Tuning a minibinder against a TlpA family reductase

The starting design is a 63-residue minibinder with two helices, set against a TlpA family protein disulfide reductase from Peptoniphilus. The structures here are computed, so every effect on binding is a prediction too.

Target sequence: MKKLLIFVLILISFTSCSKKENTSNKNKENNKTNIEIQEENMPKEKILAFNEFKFDTIDTKGNRLSSDDAYKNSKINLIYIWATYCEECKDNLLAIENLKDSFSAEDLNSLSFILDTSINSSTNIDTAEEILKKENITFTSLIPNPTTENSLSKVETVPLTIFVDGNGKILKSYEGILSKDQLETIINSLLNA

Starting design: VKLTTEQKLQLLLNYVIYYLNELENVDDGDEEKIAEIIRKIMQTLYKMEEVVEEGAAEAAAAQ

Backbone model:
């Protein structure tokens, strides 16, 4: 019975996919991209459709982490949402890593979610680990699972940087690449609030 | 970069596959857990249908 239910659900899933939506939209990665004159100016804030970000999942190495454990020791938690197919997302990884040079662990914890990974396929996890290793990234990078569905399924743009307090309440969020200086400005503002 | 309709669907499909694997591993006698997992699958499939409809509406409006 259980295997029959699984097959039926798979069949239903395949009946309505990608018929009309050509792989068009070659425009998605161009336009006025970089040099948004925001280095000295504050980047614009994105209002998310969810008010908290909580999770209980594994990292790319299979180690479990819950948001309760991840958030408890820091005033501000930076959560970086990216994907392996997003070339520009890789530019922010090192800037986020180097925030440890500016903030103590009691002030800031950084972690990421890799939107296109899943425990059901090692291919994108291996790709993400190669990217992280190449950039010498040490912060925890996590895999989406059902505990993140109500938040991560609503992400429309990568990269996305979310700041939460020790309880997982979203303080601010930003779409696009943020320089180390922009990140520091945001974090200092949140710490002094 | 904005996620394409396909990228959004792949994200949701990953959740469906996760739930299908849970369903394969749940105790056959645990009917409440089986029903809960099936409900989550159906809810996620419904979200996927909404994503397809939104993509189709956007394509139509661009004409």
């Amino acid at each position: 019975m259980k295997k029959l239910l699984i097959f039926v659900l798979i069949l239903i899933s395949f009946t309505s996919c990608s018929k009309k939506e050509n792989t068009s939209n070659k425009n998605k990665e161009n336009n006025k991209t970089n040099i948004e004159i925001q280095e000295e100016n504050m980047p614009k804030e994105k209002i998310l459709a969810f008010n908290e970000f909580k999770f209980d999942t594994i990292d790319t190495k299979g180690n479990r982490l819950s948001s309760d454990d991840a958030y408890k020791n820091s005033k501000i938690n930076l959560i970086y949402i990216w994907a392996t197919y997003c070339e520009e997302c890789k530019d922010n990884l090192l800037a986020i890593e180097n925030l440890k040079d500016s903030f103590s662990a009691e002030d800031l914890n950084s972690l990421s979610f890799i939107l296109d990974t899943s425990i059901n396929s090692s291919t994108n996890i291996d790709t993400a680990e190669e990217i992280l290793k190449k950039e010498n990234i040490t912060f925890t990078s996590l895999i989406p699972n059902p505990t993140t569905e109500n938040s991560l399924s609503k992400v429309e743009t990568v990269p996305l940087t979310i700041f939460v307090d020790g309880n997982g309440k979203i303080l601010k969020s930003y779409e696009g690449i943020l320089s180390k200086d922009q990140l520091e400005t945001i974090i200092n503002s949140l710490l002094n609030a | 970069v904005k996620l394409t309709t396909e990228q959004k669907l792949q994200l949701l499909l990953n959740y469906v596959i996760y739930y299908l694997n849970e369903l394969e591993n749940v105790d056959d006698g645990d009917e409440e857990k089986i029903a809960e997992i099936i409900r989550k699958i159906m809810q996620t499939l419904y979200k996927m249908e909404e994503v397809v409809e939104e993509g189709a509406a956007e394509a139509a409006a661009a004409q």

The binder's N-terminal loop runs alongside target residues Glu156 to Val158, pairing backbone to backbone. Its first helix crosses the target's Tyr85, Leu115 to Asn120, and Asn145 to Glu149, while its second helix reaches Glu149. The target's own N-terminal stretch also lies against the binder.

Every substitution below is in the binder. Each variant is built on, and compared with, the best design so far, called the template.

1. Q: Binder Tyr15 rests on the target's Asn145, Pro146 and Glu149 and hydrogen-bonds to Thr148, while Val26 makes a backbone hydrogen bond to target Lys2. What do Tyr15Lys and Val26Lys do? A: They are predicted to weaken binding greatly, and no reliable pose emerges. Lysine might pair with Glu149, but it probably cannot replace a flat ring against proline.

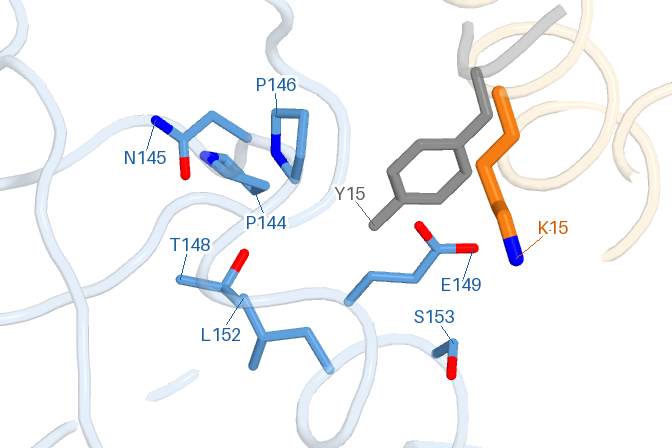
Tyr15Lys near target Pro146, Thr148 and Glu149, with the old side chain gray, the new one orange and target residues blue. These views use one predicted model apiece and draw its polar contacts as dashes; the text follows the consensus of the predictions, so the two can differ.

2. Q: Val1 hydrogen-bonds through its backbone to target Glu88 and Val158, and Ile17 touches target Asn120. How do Val1Ile and Ile17Thr fare? A: Predicted binding is essentially unchanged, so the template stays. Ile1 keeps those bonds and adds packing against Cys86 and Val158, while Thr17 still meets Asn120. Extra contact does not automatically bring a gain.

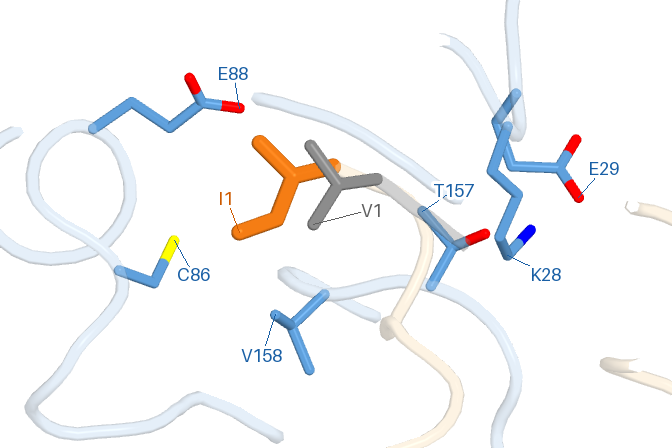
Val1Ile beside target Cys86, Glu88 and Val158.

3. Q: Gln7 leans on target Tyr85, and Leu23 on target Ile6. What follows from Gln7Tyr with Leu23Lys? A: The variant is far less likely to bind, by the model, which cannot place it with confidence. A ring may crowd the space by Tyr85, or a charge may disrupt the greasy contact with Ile6.

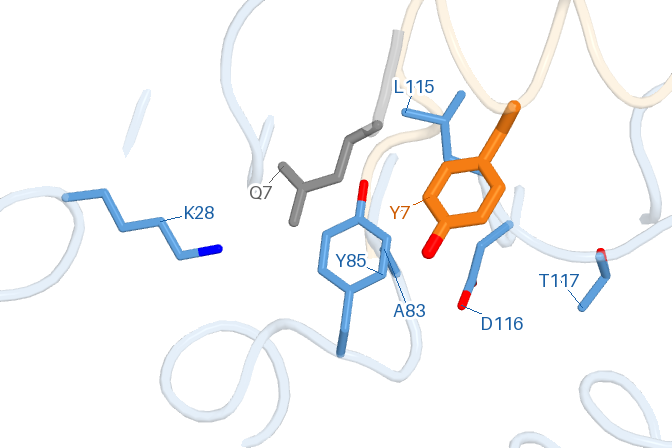
Gln7Tyr, laid onto the earlier pose, near target Tyr85, Leu115 and Asp116.

4. Q: What if Tyr15Lys, at the ring lying on target Asn145, Pro146 and Glu149, is paired with Glu24Gln, at a residue touching target Ile6? A: The modelled interface deteriorates sharply, leaving no dependable pose. Lys15 has now done badly with different partners, which makes it the likely culprit, though it is never tested alone.

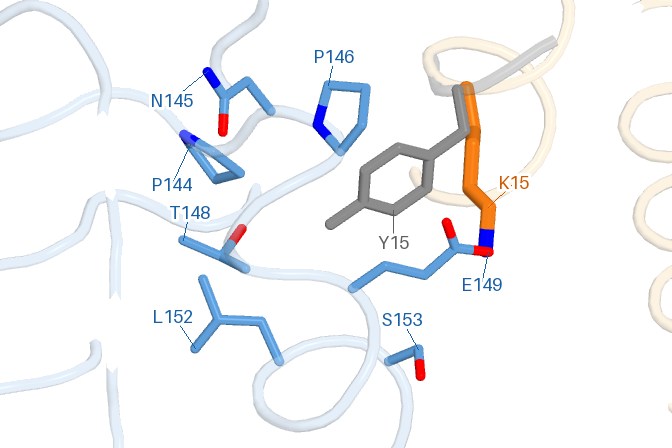
Tyr15Lys among target Pro144, Pro146, Glu149 and Leu152.

5. Q: Leu3 nestles against target Leu115 and Glu156 to Val158, and Asp28 forms a salt bridge with target Lys2. What comes of Leu3Phe and Asp28Leu? A: The pair is predicted to diminish binding severely, and the pose becomes uncertain. A rigid ring may be too large for leucine's niche, disturbing the backbone pairing with Glu156. The salt bridge is also forfeited.

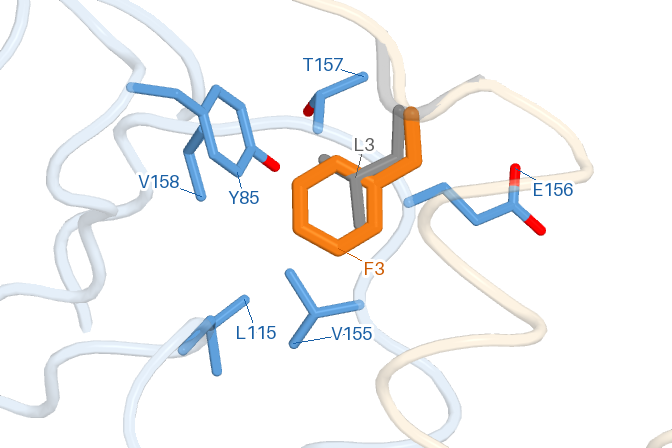
Leu3Phe near target Tyr85, Leu115 and Val158.

6. Q: Glu6 only grazes target Thr23, as Gly55 does target Glu21. Do Glu6Asn and Gly55Ala matter? A: The modelled interface is about as good as before, and the template is kept. Neither new residue holds a lasting contact, so there was probably little to gain or lose.

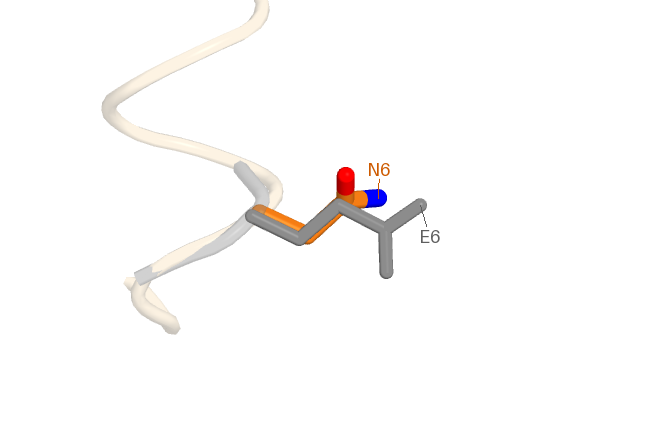
Glu6Asn, with the old binder laid onto the new pose and no target residue close enough to draw.

7. Q: Leu3 sits against target Leu115 and Val158, Tyr18 against Ile119 and Pro146, and Leu20 against Leu9 and Ile10. How does the design take Leu3Glu, Tyr18Gln and Leu20Trp? A: Binding is predicted to weaken drastically, with no trustworthy pose. Glu3 would bring a negative charge into a nonpolar niche beside Glu156, Gln18 removes a ring, and Trp20 adds bulk. Any of these could be responsible.

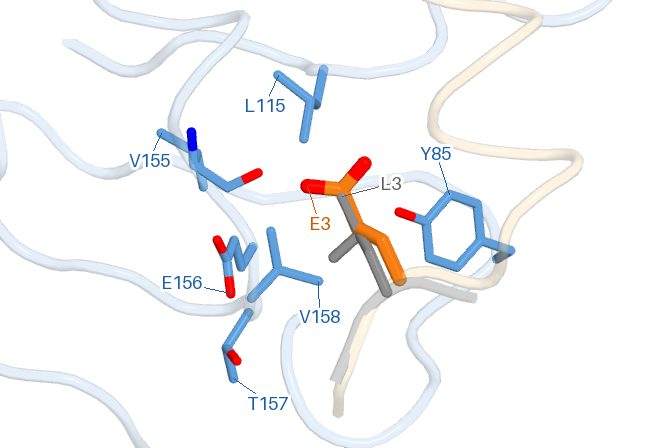
Leu3Glu near target Leu115, Glu156 and Val158.

8. Q: Tyr18 covers target Ile119 and Pro146, and Leu20 meets target Leu9 and Ile10. What about Tyr18Lys with Leu20Val? A: By the model, this variant is much less likely to bind, and its placement is unresolved. Isoleucine and proline offer lysine's charge no partner, which may explain the result, although shortening residue 20 could contribute.

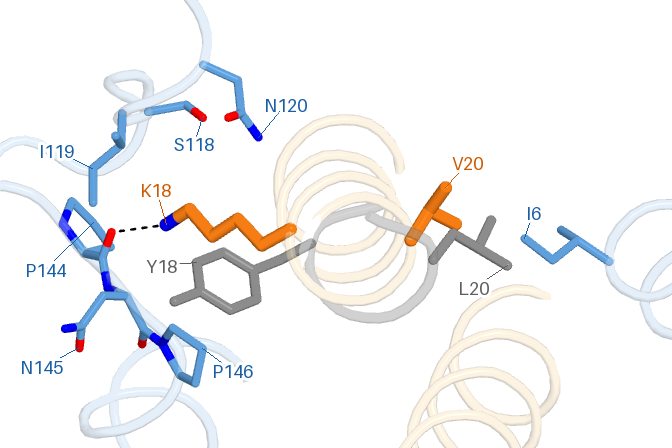
Tyr18Lys and Leu20Val, with target Ile6, Ile119, Asn120 and Pro146.

9. Q: Val1 holds target Glu88 and Val158 through its backbone, and Asp28 pairs with target Lys2. What happens with Val1Met and Asp28Pro? A: The modelled interface improves, and this variant becomes the template. The pose shifts. Met1 keeps the backbone bonds and lies against Tyr85, Cys86 and Val158, Leu3 picks up Val155, and Pro28 has no stable contact. Methionine's length may help, since Ile1 did not reach Tyr85, but proline could also matter by stiffening its loop. The Lys2 salt bridge appears dispensable.

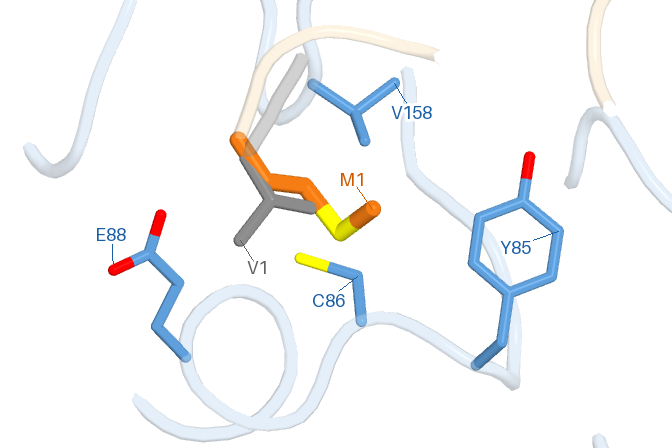
Val1Met, with the old binder laid onto the new pose, beside target Tyr85, Cys86, Glu88 and Val158.

10. Q: The binder's Lys2 brushes target Glu156 and Thr157, while Glu58 has no regular partner. What is the effect of Lys2Leu and Glu58Lys? A: Predicted binding holds level, and neither substitution is carried forward. The pose moves and Leu2 settles against Glu156, with Lys58 still unengaged. A positive charge at position 2 seems unnecessary despite the nearby acid.

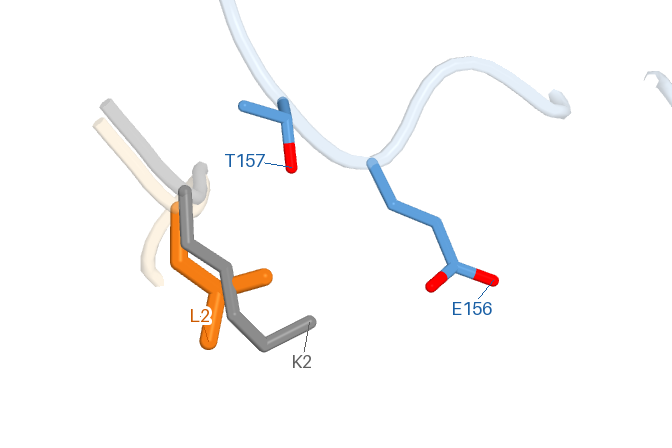
Lys2Leu, with the old binder laid onto the new pose, beside target Glu156 and Thr157.

11. Q: Tyr18 contacts target Ile119 and Pro146, while Tyr19 lies on Pro146 and Glu149 and hydrogen-bonds to the latter. Where do Tyr18Lys and Tyr19Lys lead? A: The modelled interface deteriorates badly, and no convincing pose is found. Every variant that has replaced Tyr18 has fared poorly, suggesting that its ring matters, though each carried other changes.

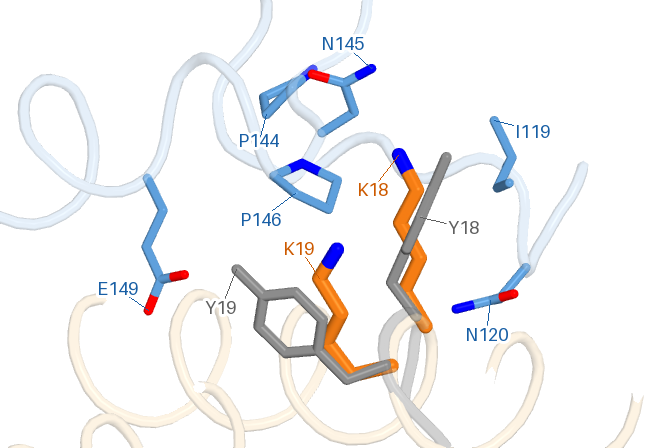
Tyr18Lys and Tyr19Lys, laid onto the earlier pose, near target Ile119, Pro146 and Glu149.

12. Q: Gln7 touches target Tyr85, and Gly55 makes no lasting contact. How do Gln7Phe and Gly55Thr turn out? A: They are predicted to diminish binding substantially. Phe7 reaches Leu115 and Asp116 as well as Tyr85, and Thr55 stays free. However, the pose shifts, Leu3 loses Tyr85, and Asn21 loses its hydrogen bond to target Asn120. As with Tyr7, a ring here may displace more than it contributes.

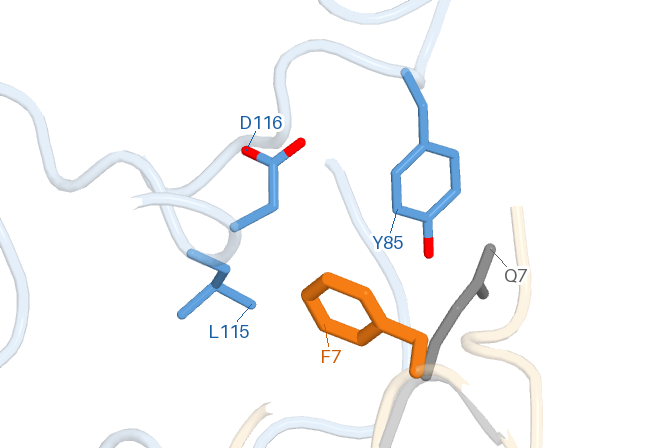
Gln7Phe, with the old binder laid onto the new pose, near target Tyr85, Leu115 and Asp116.

13. Q: Glu6 has no steady partner, Asn14 rests on target Ser118, and Ala59 skims target Ser18. What do Glu6Tyr, Asn14Ser and Ala59Ile bring? A: Together they are predicted to boost binding, and all enter the template. Tyr6 and Ile59 make no lasting contact, and Ser14 only just reaches Ser118. The new contacts come elsewhere as the pose shifts: Leu11 gains target Pro144 and Leu152, and Tyr15 gains Pro144. A smaller residue 14 may let the helix settle closer, but its effect is not isolated.

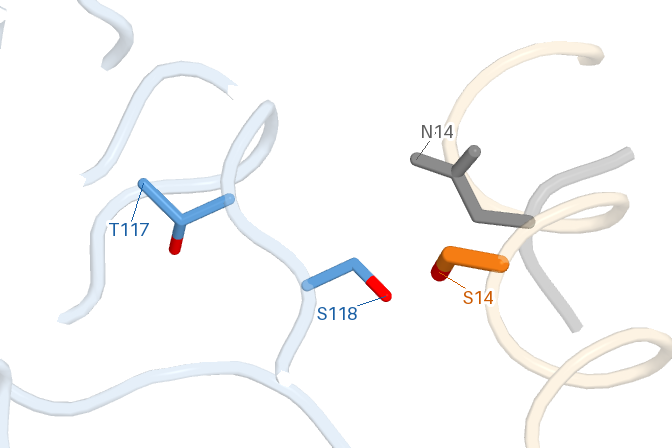
Asn14Ser beside target Thr117 and Ser118.

14. Q: Leu3 now touches target Tyr85, Val155, Glu156 and Val158, while Gly55 remains unengaged. What is the result of Leu3Ile with Gly55Phe? A: The design becomes far less likely to bind, by the model. Ile3 keeps the backbone pairing but trades Tyr85 for Thr157, and Phe55 finds no partner. Gln7 gains a hydrogen bond to Tyr85 and Lys47 packs against target Glu149, while Tyr19 loses its bond to Glu149. Isoleucine's earlier branch may fit poorly, though these modest changes hardly explain so large a drop.

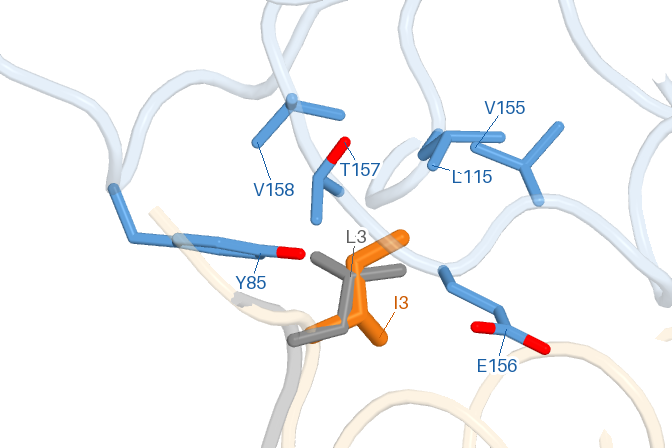
Leu3Ile among target Tyr85, Val155, Thr157 and Val158.

15. Q: Lys8 forms a salt bridge with target Glu156, Leu11 sits against Pro144 and Leu152, and Asn21 now only grazes Asn120. What happens under Lys8Asn, Leu11Trp and Asn21Arg? A: A steep loss of binding is predicted, with no credible pose. Asparagine cannot supply lysine's charge, and tryptophan may overfill the space around Leu11. Their effects cannot be separated from that of Arg21.

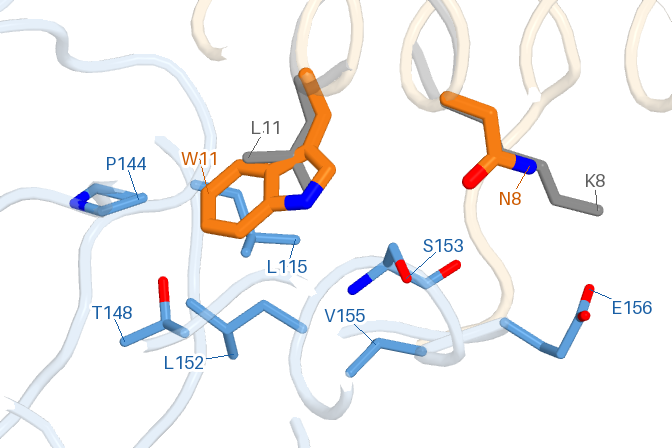
Leu11Trp and Lys8Asn, laid onto the earlier pose, near target Pro144, Leu152 and Glu156.

16. Q: Neither Tyr6 nor Leu13 keeps in contact with the target. What changes with Tyr6Glu and Leu13Gly? A: Very little in predicted binding, so the template stands. The new residues also stay clear of the target. Since this restores the original Glu6, Tyr6 probably did not drive the gain in variant 13.

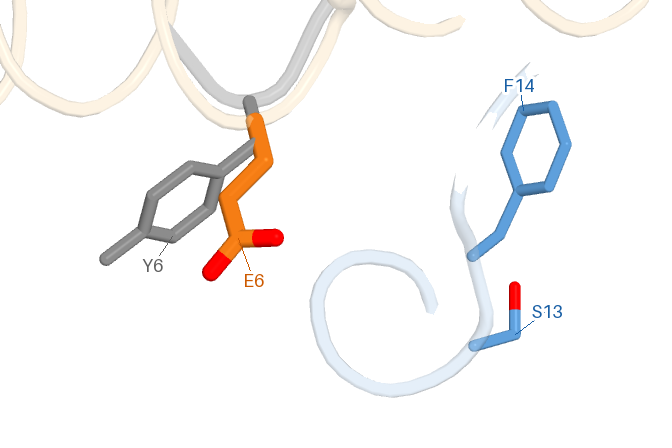
Tyr6Glu with target Ser13 and Phe14.

17. Q: Tyr15 lies across target Pro144 to Pro146 and Glu149, hydrogen-bonding to Thr148, while Tyr19 touches Pro146 and bonds to Glu149. How do Tyr15Phe and Tyr19Asn compare? A: They are predicted to strengthen binding, giving a new template. Both hydrogen bonds disappear, yet Phe15 keeps the ring's packing and Asn19 still meets Pro146. Leu3 and Leu11 gain target Leu115, and Lys47 packs against Glu149. Set beside the Lys15 variants, this suggests that position 15 needs its ring more than its hydroxyl, though either substitution could supply the gain.

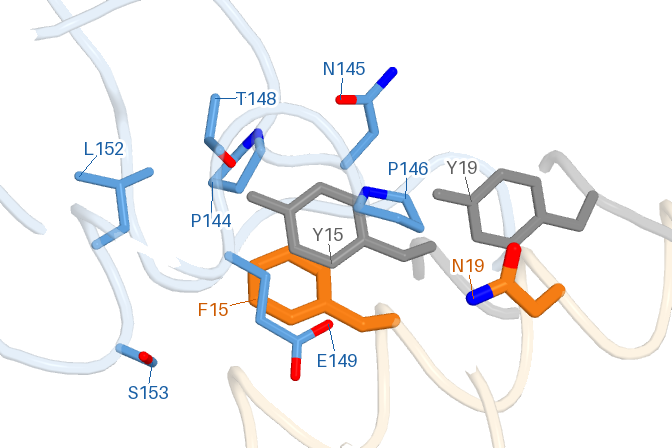
Tyr15Phe and Tyr19Asn near target Pro144, Pro146, Thr148 and Glu149.

18. Q: Leu3 is surrounded by target Tyr85, Leu115, Val155, Glu156 and Val158, and Asn19 touches Pro146. What do Leu3Met and Asn19Thr do? A: The modelled interface deteriorates, and the template is retained. Met3 preserves the backbone pairing but loses Tyr85, while Thr19 scarcely reaches Pro146. Looser packing at either spot could account for the decline.

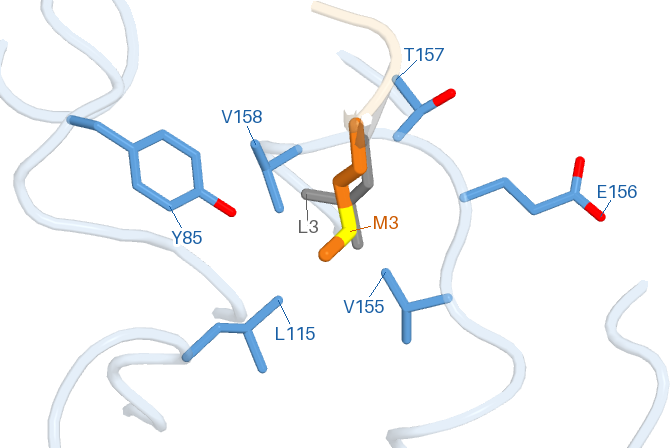
Leu3Met, with the old binder laid onto the new pose, near target Tyr85, Leu115 and Val158.

The best design overall is variant 17, which carries Val1Met, Glu6Tyr, Asn14Ser, Tyr15Phe, Tyr19Asn, Asp28Pro and Ala59Ile. It is predicted to bind far better than the start, with a confidently modelled interface that no longer involves the target's N-terminal stretch.

Final design: MKLTTYQKLQLLLSFVIYNLNELENVDPGDEEKIAEIIRKIMQTLYKMEEVVEEGAAEIAAAQ

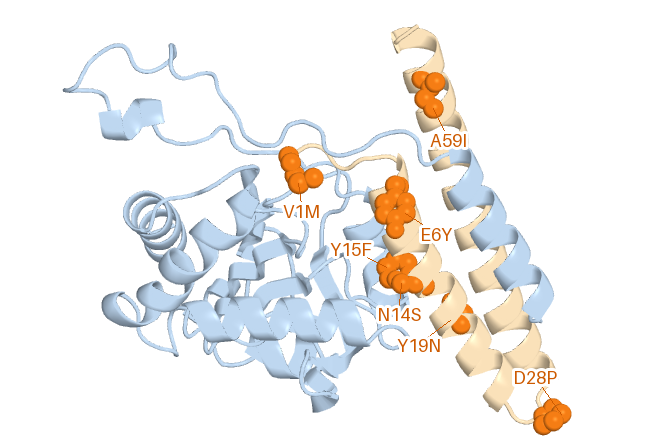
The final complex, with the target pale blue, the binder pale orange and side chains that differ from the start as orange spheres.

What does this target want from a binder? Substitutions came in groups, so individual preferences are inferences. The predictions favor an N-terminal loop whose backbone bonds to target Glu88, Glu156 and Val158, with a long nonpolar side chain such as Met1 reaching Tyr85 and Cys86. They favor leucine at binder position 3, where every variant with a replacement did worse.

Along the first helix, they favor a slim Gln7 beside target Tyr85, Leu11 against Leu115, Pro144 and Leu152, and aromatic rings at 15 and 18 around Pro146. Small polar residues serve at 14 and 19. Polar contacts complete the modelled interface: binder Lys8 pairs with Glu156, Asn21 bonds to Asn120, and Thr44 and Lys47 hold Glu149, with Lys47 also bonding to Asn150.

The predictions argue against lysine in place of the rings at 15 and 18, and against bulky aromatics at 3, 7 or 11. They favor preserving the fit of the whole nonpolar face over adding contacts at any single residue.